Nanobody mutations against a peptidyl-prolyl cis-trans isomerase

Target isomerase: MVQALQTLLPARILPQCPAMVSPTVFFNIAVDGEPLGRVSFELFADKFPKTAENFRAPSTGEKGFGYEVSCFHRIIPGFMCQGGDFTRHSGTGGKSIYGEKFDDENFILKHTGPGILSMANAGPNTNGSQFFICAAKTEWLDGKHVVFGKVKEGMNVVEAMERLGSRHGKTSKEITVADCGQI

Starting nanobody (VHH): EVQLVESGGGLVQPGGSLRLSCAASGFTVDDYDMAWFRQAPGKEREGVSGIDEGGGSTYYADSVKGRFTISSDNAKNTVYLQMNSLRPEDTAVYYCARLVGFFPDPNLEDFAPYWGKGTLVTVSS

Backbone model:
Amino acid sequence: MVQALQTLLPARILPQCPAMVSPTVFFNIAVDGEPLGRVSFELFADKFPKTAENFRAPSTGEKGFGYEVSCFHRIIPGFMCQGGDFTRHSGTGGKSIYGEKFDDENFILKHTGPGILSMANAGPNTNGSQFFICAAKTEWLDGKHVVFGKVKEGMNVVEAMERLGSRHGKTSKEITVADCGQI
Amino acid sequence: EVQLVESGGGLVQPGGSLRLSCAASGFTVDDYDMAWFRQAPGKEREGVSGIDEGGGSTYYADSVKGRFTISSDNAKNTVYLQMNSLRPEDTAVYYCARLVGFFPDPNLEDFAPYWGKGTLVTVSS
């Protein structure tokens, strides 16, 4: 897929567009190893270039590490599905593509409803690789967690994952990113 | 409408005791995990104690273990924090919260969408 630095060509080769192209990534979700379905995410790279890239690159595995085979370790029905700990697989790990952690990029978007993609953290300016997908409006997180994307397709898959969680976040089955990449 | 109203704060001498109450309306306390937080002057808000739905498990910050006891009374739809052997360091505004997750967690406030307005506890001679 050719991006934006060339003159426009006929539709068989898509040229680079101005920097307004939002990356789309997918996760193929499995439950105890059985395929559940695909979730895709639109990443808001125009307003969140640093945070969006920190999610996109591990989704392709291009840096030699990433979300493939990682799990959603905490799912709370009516709240969110959390994952992205690809170093310790427990919620205590993960790392950014910039080092261990990086700063909160901005808080211009809010947690407005189901399908919002936002960064998990351990306090201000502690973003690593962990993220969550909102299952509901979570407005009390506004100004504390960086919203940088949303579910594009596959919200029904997220809803199925949600039903496998618990009030305390433990999942009844292992929920993994069996495969992931960029569309 | 979810509401949480704290009461029972006040001035107490070091070594004294207070019992805080959190009266809930718009939901049944037994159906949710509940917690107490506190914020001392000039400090970040911190989790103090939590109680699971159904009242089965309780949790305490290290700084209050052995001195504070969380409990609930489902007939009154109320959560309590019994505070014994109070110290000047316990001076804070105490808040009751309904959780959507579980205590303890380093980011416990991320799991607390509903809060009361707080009640002031001052421990001083």

The target site comprises R74, I76 and F79 on strands, W140 and L141 in a helix, and loop residues G78, N121, A122, G123, K144, H145, R167 and H168. Numbering is sequential along each chain rather than by an antibody scheme. All structures and binding effects here, however plausible, are computed and not measured.

Each mutant is built on and compared with the baseline, the best design so far. Mutations are always in the binder, at positions 31–33 in CDR1, 52–53 in CDR2 and 100–113 in CDR3.

Mutant 1 combines D31->V, D33->G and F111->S. The D31 backbone hydrogen-bonds to target R167, D33 bonds to target H168, and F111 rests against target R74, I76 and F79. These mutations are predicted to render the binder far less potent. No reliable pose emerges, and lost packing and lost polar contacts could both contribute.

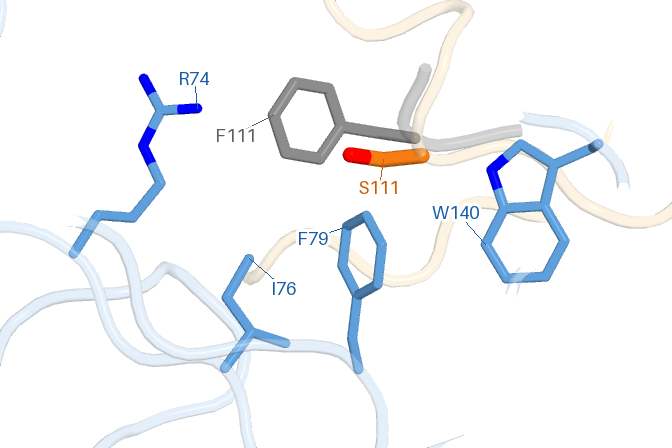
F111->S overlaid on the baseline pose by target R74, I76, F79 and W140, with the old side chain gray, the new orange and target residues blue. Dashes in these pictures mark polar contacts in a single prediction; some don't hold up in repeat predictions, and the text doesn't count them.

Mutant 2 carries only F111->R, replacing the same ring. Its modelled grip on the target loosens sharply. The pose is uncertain, plausibly because a positive charge suits neither hydrophobic I76 and F79 nor the like-charged R74.

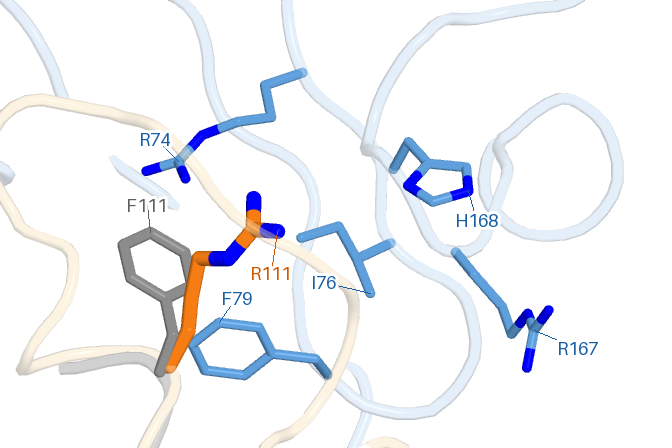
F111->R near target R74, I76, F79, R167 and H168.

Mutant 3 has Y32->R, V100->D and F111->I. Y32 grazes target R167, while V100 and F111 both lean on target F79. If the binder takes on these changes, its engagement will likely be severely impaired. It cannot be placed with confidence. Burying aspartate against F79 may be costly, though no mutation is isolated.

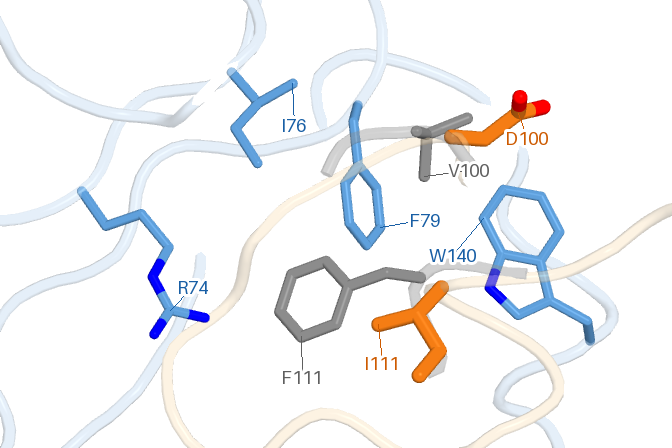
F111->I and V100->D overlaid on the baseline pose by target R74, I76, F79 and W140.

Mutant 4 brings G101->S, F102->I and P113->G. G101 skims target I76, R167 and H168, F102 lies against H168, and P113 against target W140. The set renders the binder much less potent in the prediction. No dependable pose results, perhaps because CDR3 loses ring contacts along with the shape that glycine and proline give it.

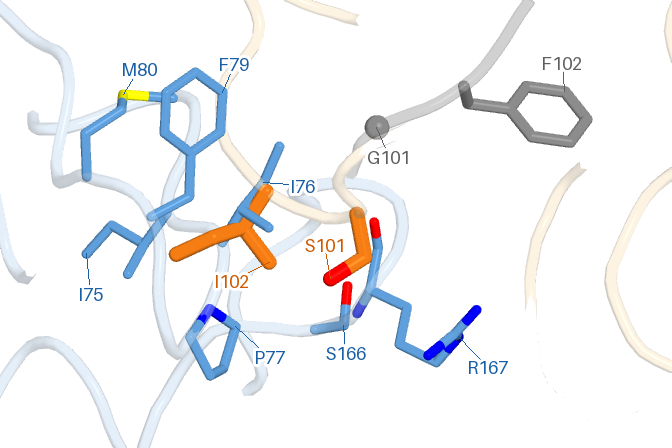
F102->I and G101->S overlaid on the baseline pose near target I76, F79 and R167.

Mutant 5 pairs E53->V with V100->I. E53 forms a salt bridge with target R167, and V100 touches target F79. The predicted grip tightens, and this becomes the baseline. V53 still lies against R167, binder D33 takes over the salt bridge, and the D31 backbone bond disappears. The larger I100 may fill the space by F79 better, but either mutation could be responsible.

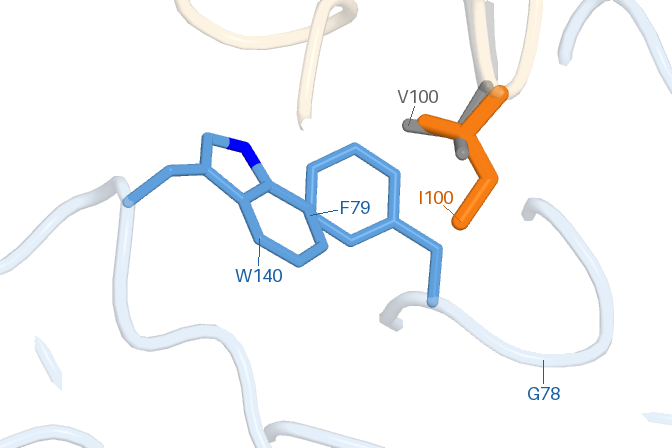
V100->I beside target G78, F79 and W140.

Mutant 6 has I100->V, F103->S and N107->F. I100 contacts target F79 and F103 contacts target R74, while N107 bonds to the target N121 backbone and touches A122. Engagement will likely be impaired. V100 meets F79 and W140, and binder F102 gains a backbone bond with R167. However, S103 scarcely reaches R74, F107 finds no lasting partner and binder D105 loses its salt bridge to R74, losses that may outweigh the gains.

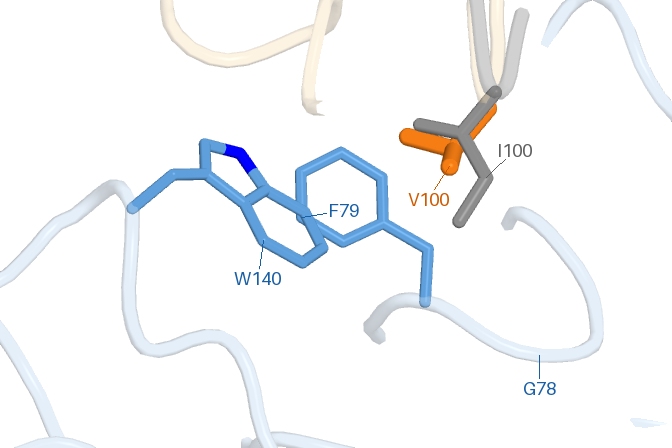
I100->V beside target G78, F79 and W140.

Mutant 7 makes F111->L, at the ring contacting target R74, I76 and F79. This leaves the binder neither more nor less potent in the model, and the baseline stays. L111 keeps only F79, which suggests that hydrophobic contact there can suffice without a ring.

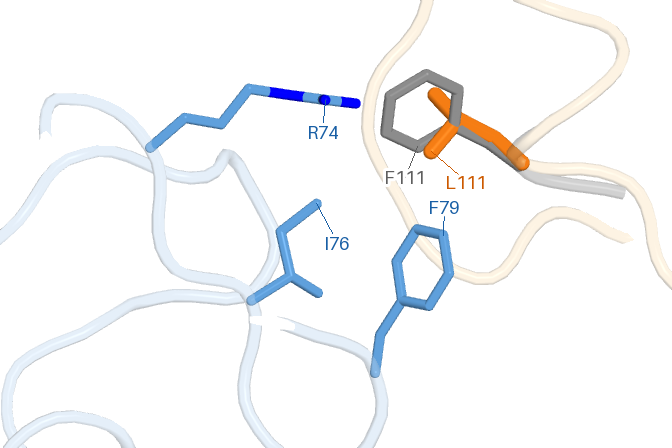
F111->L beside target R74, I76 and F79.

Mutant 8 makes D31->E, where the aspartate now has no stable contact. The computed grip neither tightens nor loosens, and the mutation is not kept. E31 also finds no partner, so the extra length probably changes little.

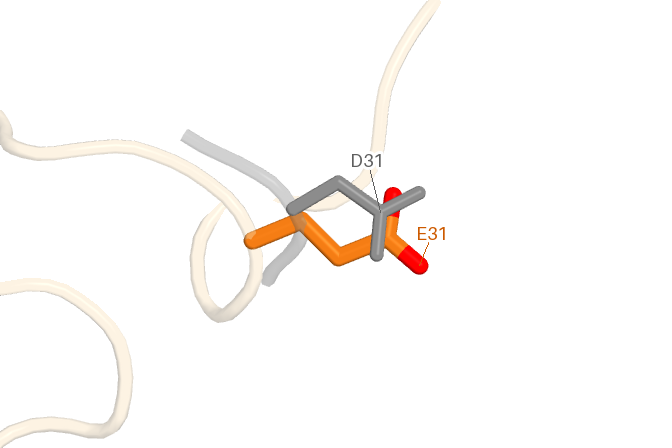
D31->E, with no target residue close enough to draw.

Mutant 9 combines F103->N, D105->G and L108->F. F103 rests on target R74, D105 forms a salt bridge with it, and L108 has no regular partner. With these changes, engagement will likely be enhanced, and they enter the baseline. N103 only brushes R74, and G105 and F108 make no persistent contact, but binder F102 gains a backbone-to-backbone bond with target R167. The loop may settle differently, though that bond also appeared in mutant 6 and cannot be the whole explanation.

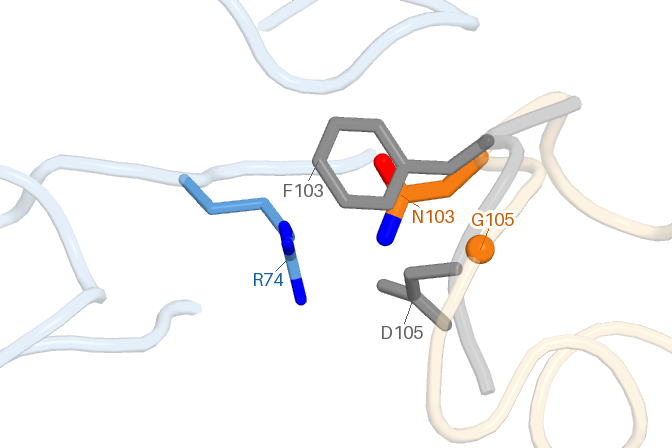
F103->N and D105->G near target R74.

Mutant 10 has I100->V, N103->S and N107->V. I100 now contacts target F79 and W140, N103 brushes R74, and N107 hydrogen-bonds to N121. The set is expected to render the binder less potent. V100 keeps both aromatic neighbours and S103 grazes R74 and H168, but V107 loses N121. That loss may matter, although, as in mutant 6, positions 100 and 103 change too.

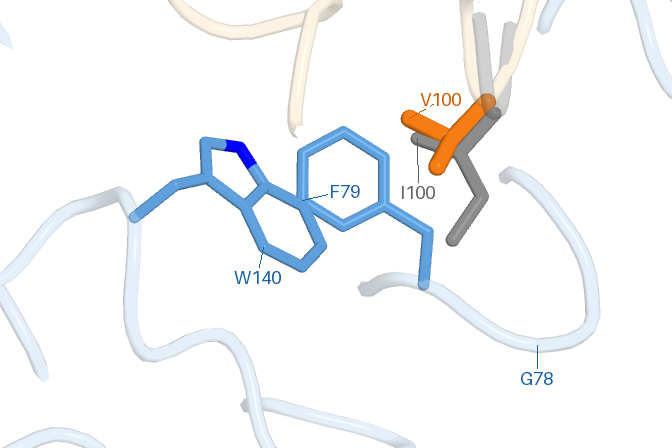
I100->V next to target G78, F79 and W140.

Mutant 11 makes I100->M, at the residue lying against target F79 and W140. The modelled grip loosens. M100 touches both rings, but binder F102 loses its backbone bond with R167. Flexible methionine may brace the loop less well than branched isoleucine.

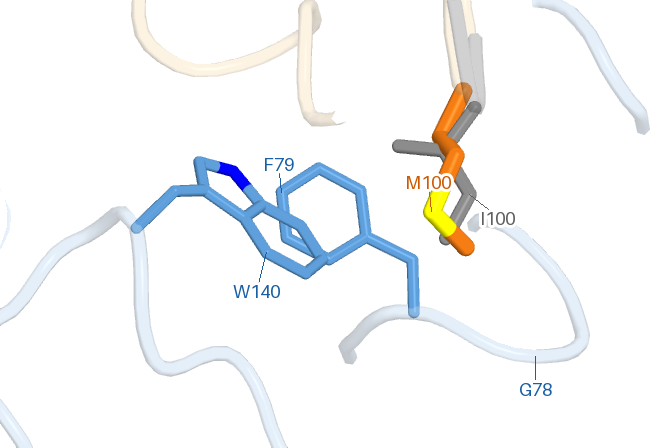
I100->M beside target G78, F79 and W140.

Mutant 12 brings D33->P, I100->D and G101->R. D33 lies against target R167, I100 against F79 and W140, and G101 skims I76 and R167. Engagement will likely be badly impaired. No trustworthy pose is found. An acid against aromatic rings, an arginine near R167 and a proline in CDR1 are all plausible causes.

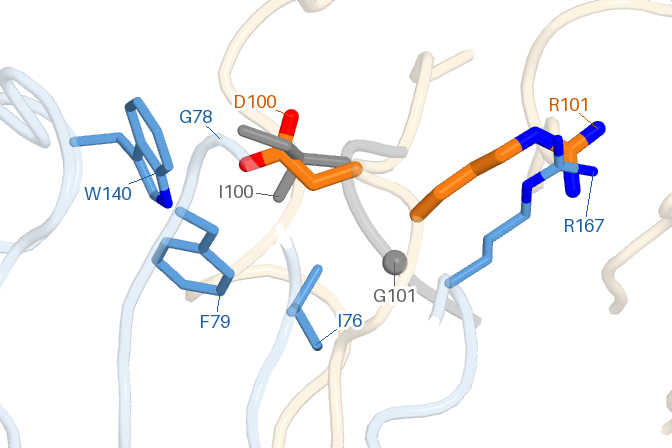
I100->D and G101->R overlaid on the baseline pose by target I76, G78, F79, W140 and R167.

Mutant 13 pairs V53->D with P113->D. V53 lightly touches target R167, and P113 sits against target W140. The pair is predicted to render the binder far less potent. D53 gains a salt bridge to R167 and D113 still meets W140, while binder D52 loses a hydrogen bond to H168. A charge against tryptophan, or the loss of proline's rigidity, may cost more than the bridge returns.

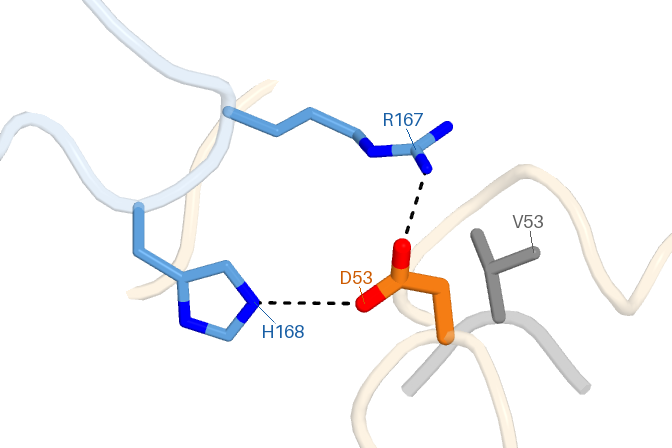
V53->D near target R167 and H168.

Mutant 14 tries F111->L on the current baseline, where F111 still contacts target R74, I76 and F79. The predicted grip tightens, and the mutation is kept. L111 again touches only F79, while binder N103 gains a bond to the H168 backbone and D52 loses its bond to H168. Since this swap was neutral in mutant 7, its value seems to depend on the remodelled CDR3.

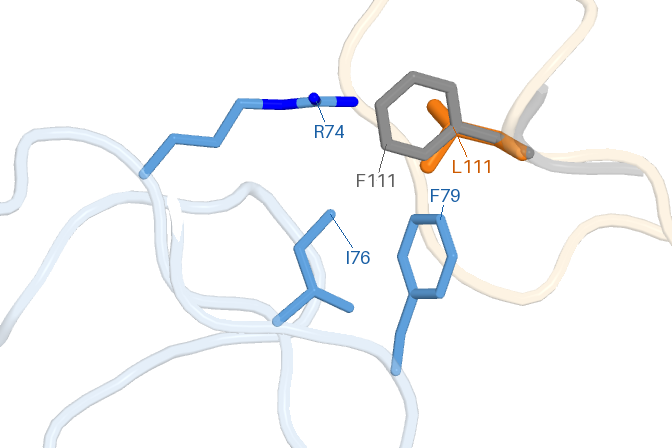
F111->L next to target R74, I76 and F79.

Mutant 15 combines V53->D, D110->K and A112->I. V53 rests on target R167 and A112 grazes W140. D110 bonds through its backbone to target W140, touches L141 and hydrogen-bonds to H145. Engagement will likely be greatly impaired. The pose is unresolved. Reversing the charge of the well-connected D110 is a likely cause, but is not tested alone.

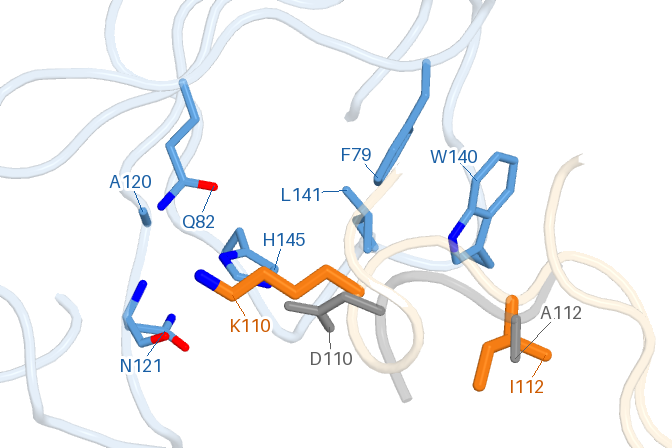
D110->K and A112->I overlaid on the baseline pose near target W140, L141 and H145.

Mutant 16 makes N107->R, replacing a residue bonded to the target N121 backbone. Predicted potency is about unchanged, and the baseline stays. R107 lies along N121 and A122, while binder E109 loses its salt bridge to target K144. The new packing may offset the lost polar contacts.

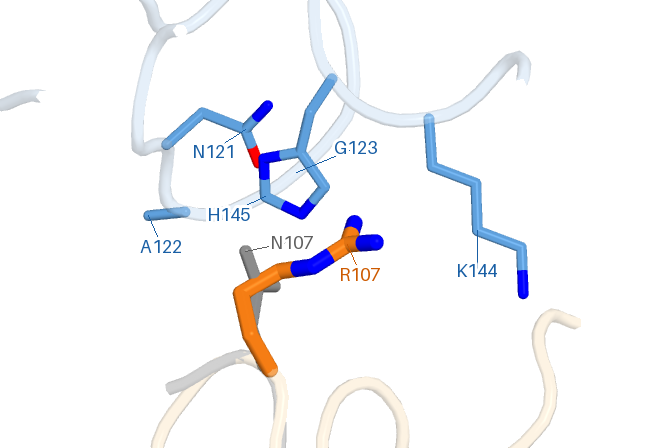
N107->R near target N121, A122, G123, K144 and H145.

Mutant 17 makes D52->T, where the aspartate now forms a salt bridge with target R167. The computed grip loosens. T52 only brushes R167 and H168, and binder N103 loses a hydrogen bond to R74. Neutral threonine presumably cannot replace the charge pairing.

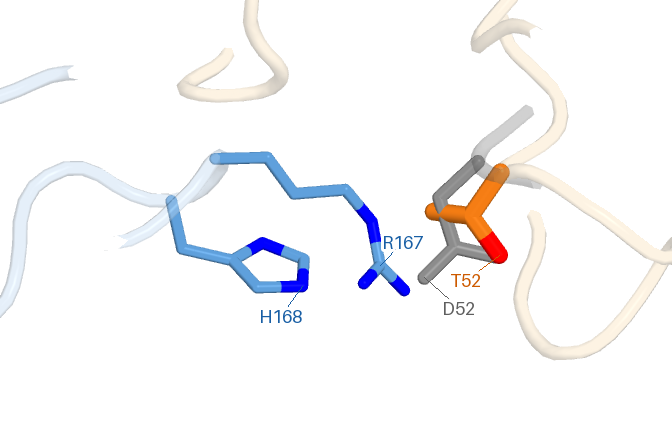
D52->T near target R167 and H168.

Mutant 18 makes D31->E on the current baseline, where D31 has no stable partner. Engagement will likely be preserved, and the mutation is not kept. E31 again stays clear of the target.

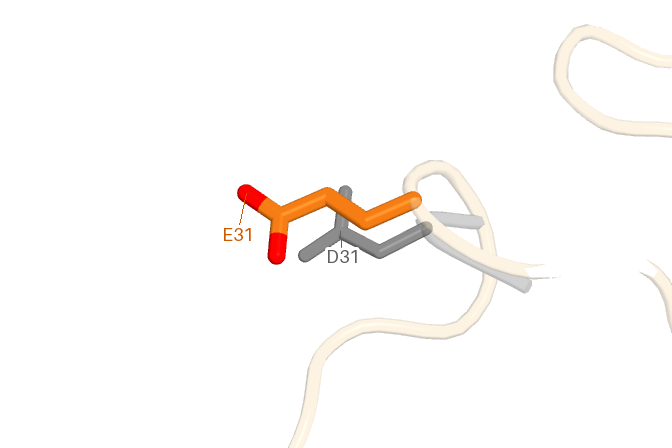
D31->E, with no target residue near enough to show.

The best design is mutant 14, carrying E53->V, V100->I, F103->N, D105->G, L108->F and F111->L. It is predicted to bind far better than the starting nanobody, with a confidently modelled interface.

Final sequence: EVQLVESGGGLVQPGGSLRLSCAASGFTVDDYDMAWFRQAPGKEREGVSGIDVGGGSTYYADSVKGRFTISSDNAKNTVYLQMNSLRPEDTAVYYCARLIGFNPGPNFEDLAPYWGKGTLVTVSS

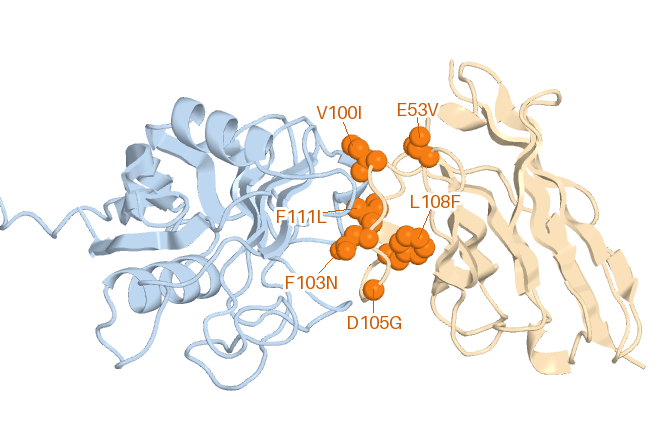
The final complex, with the target pale blue, the binder pale orange and side chains that differ from the start as orange spheres.

The predictions favor hydrophobic cover for target F79 and W140, supplied by binder I100, L111 and P113. Target R167 is served by acids at binder positions 33 and 52, with V53 alongside. Binder F102 lies against H168 and bonds to the R167 backbone, while the small polar N103 links R74 and H168. Across the site, binder D110 holds target W140, L141 and H145, E109 pairs with K144, and N107 bonds to N121, though arginine is tolerated at 107.

The clearest things to avoid, from single mutations, are arginine at 111, methionine at 100 and threonine in place of D52. Combined mutants also caution against aspartate at 100 or 113, lysine at 110, larger residues at 101 and hydrophobic residues at 107. An extra salt bridge does not guarantee better predicted binding, and a neutral mutation can be worth retesting once its loop has changed.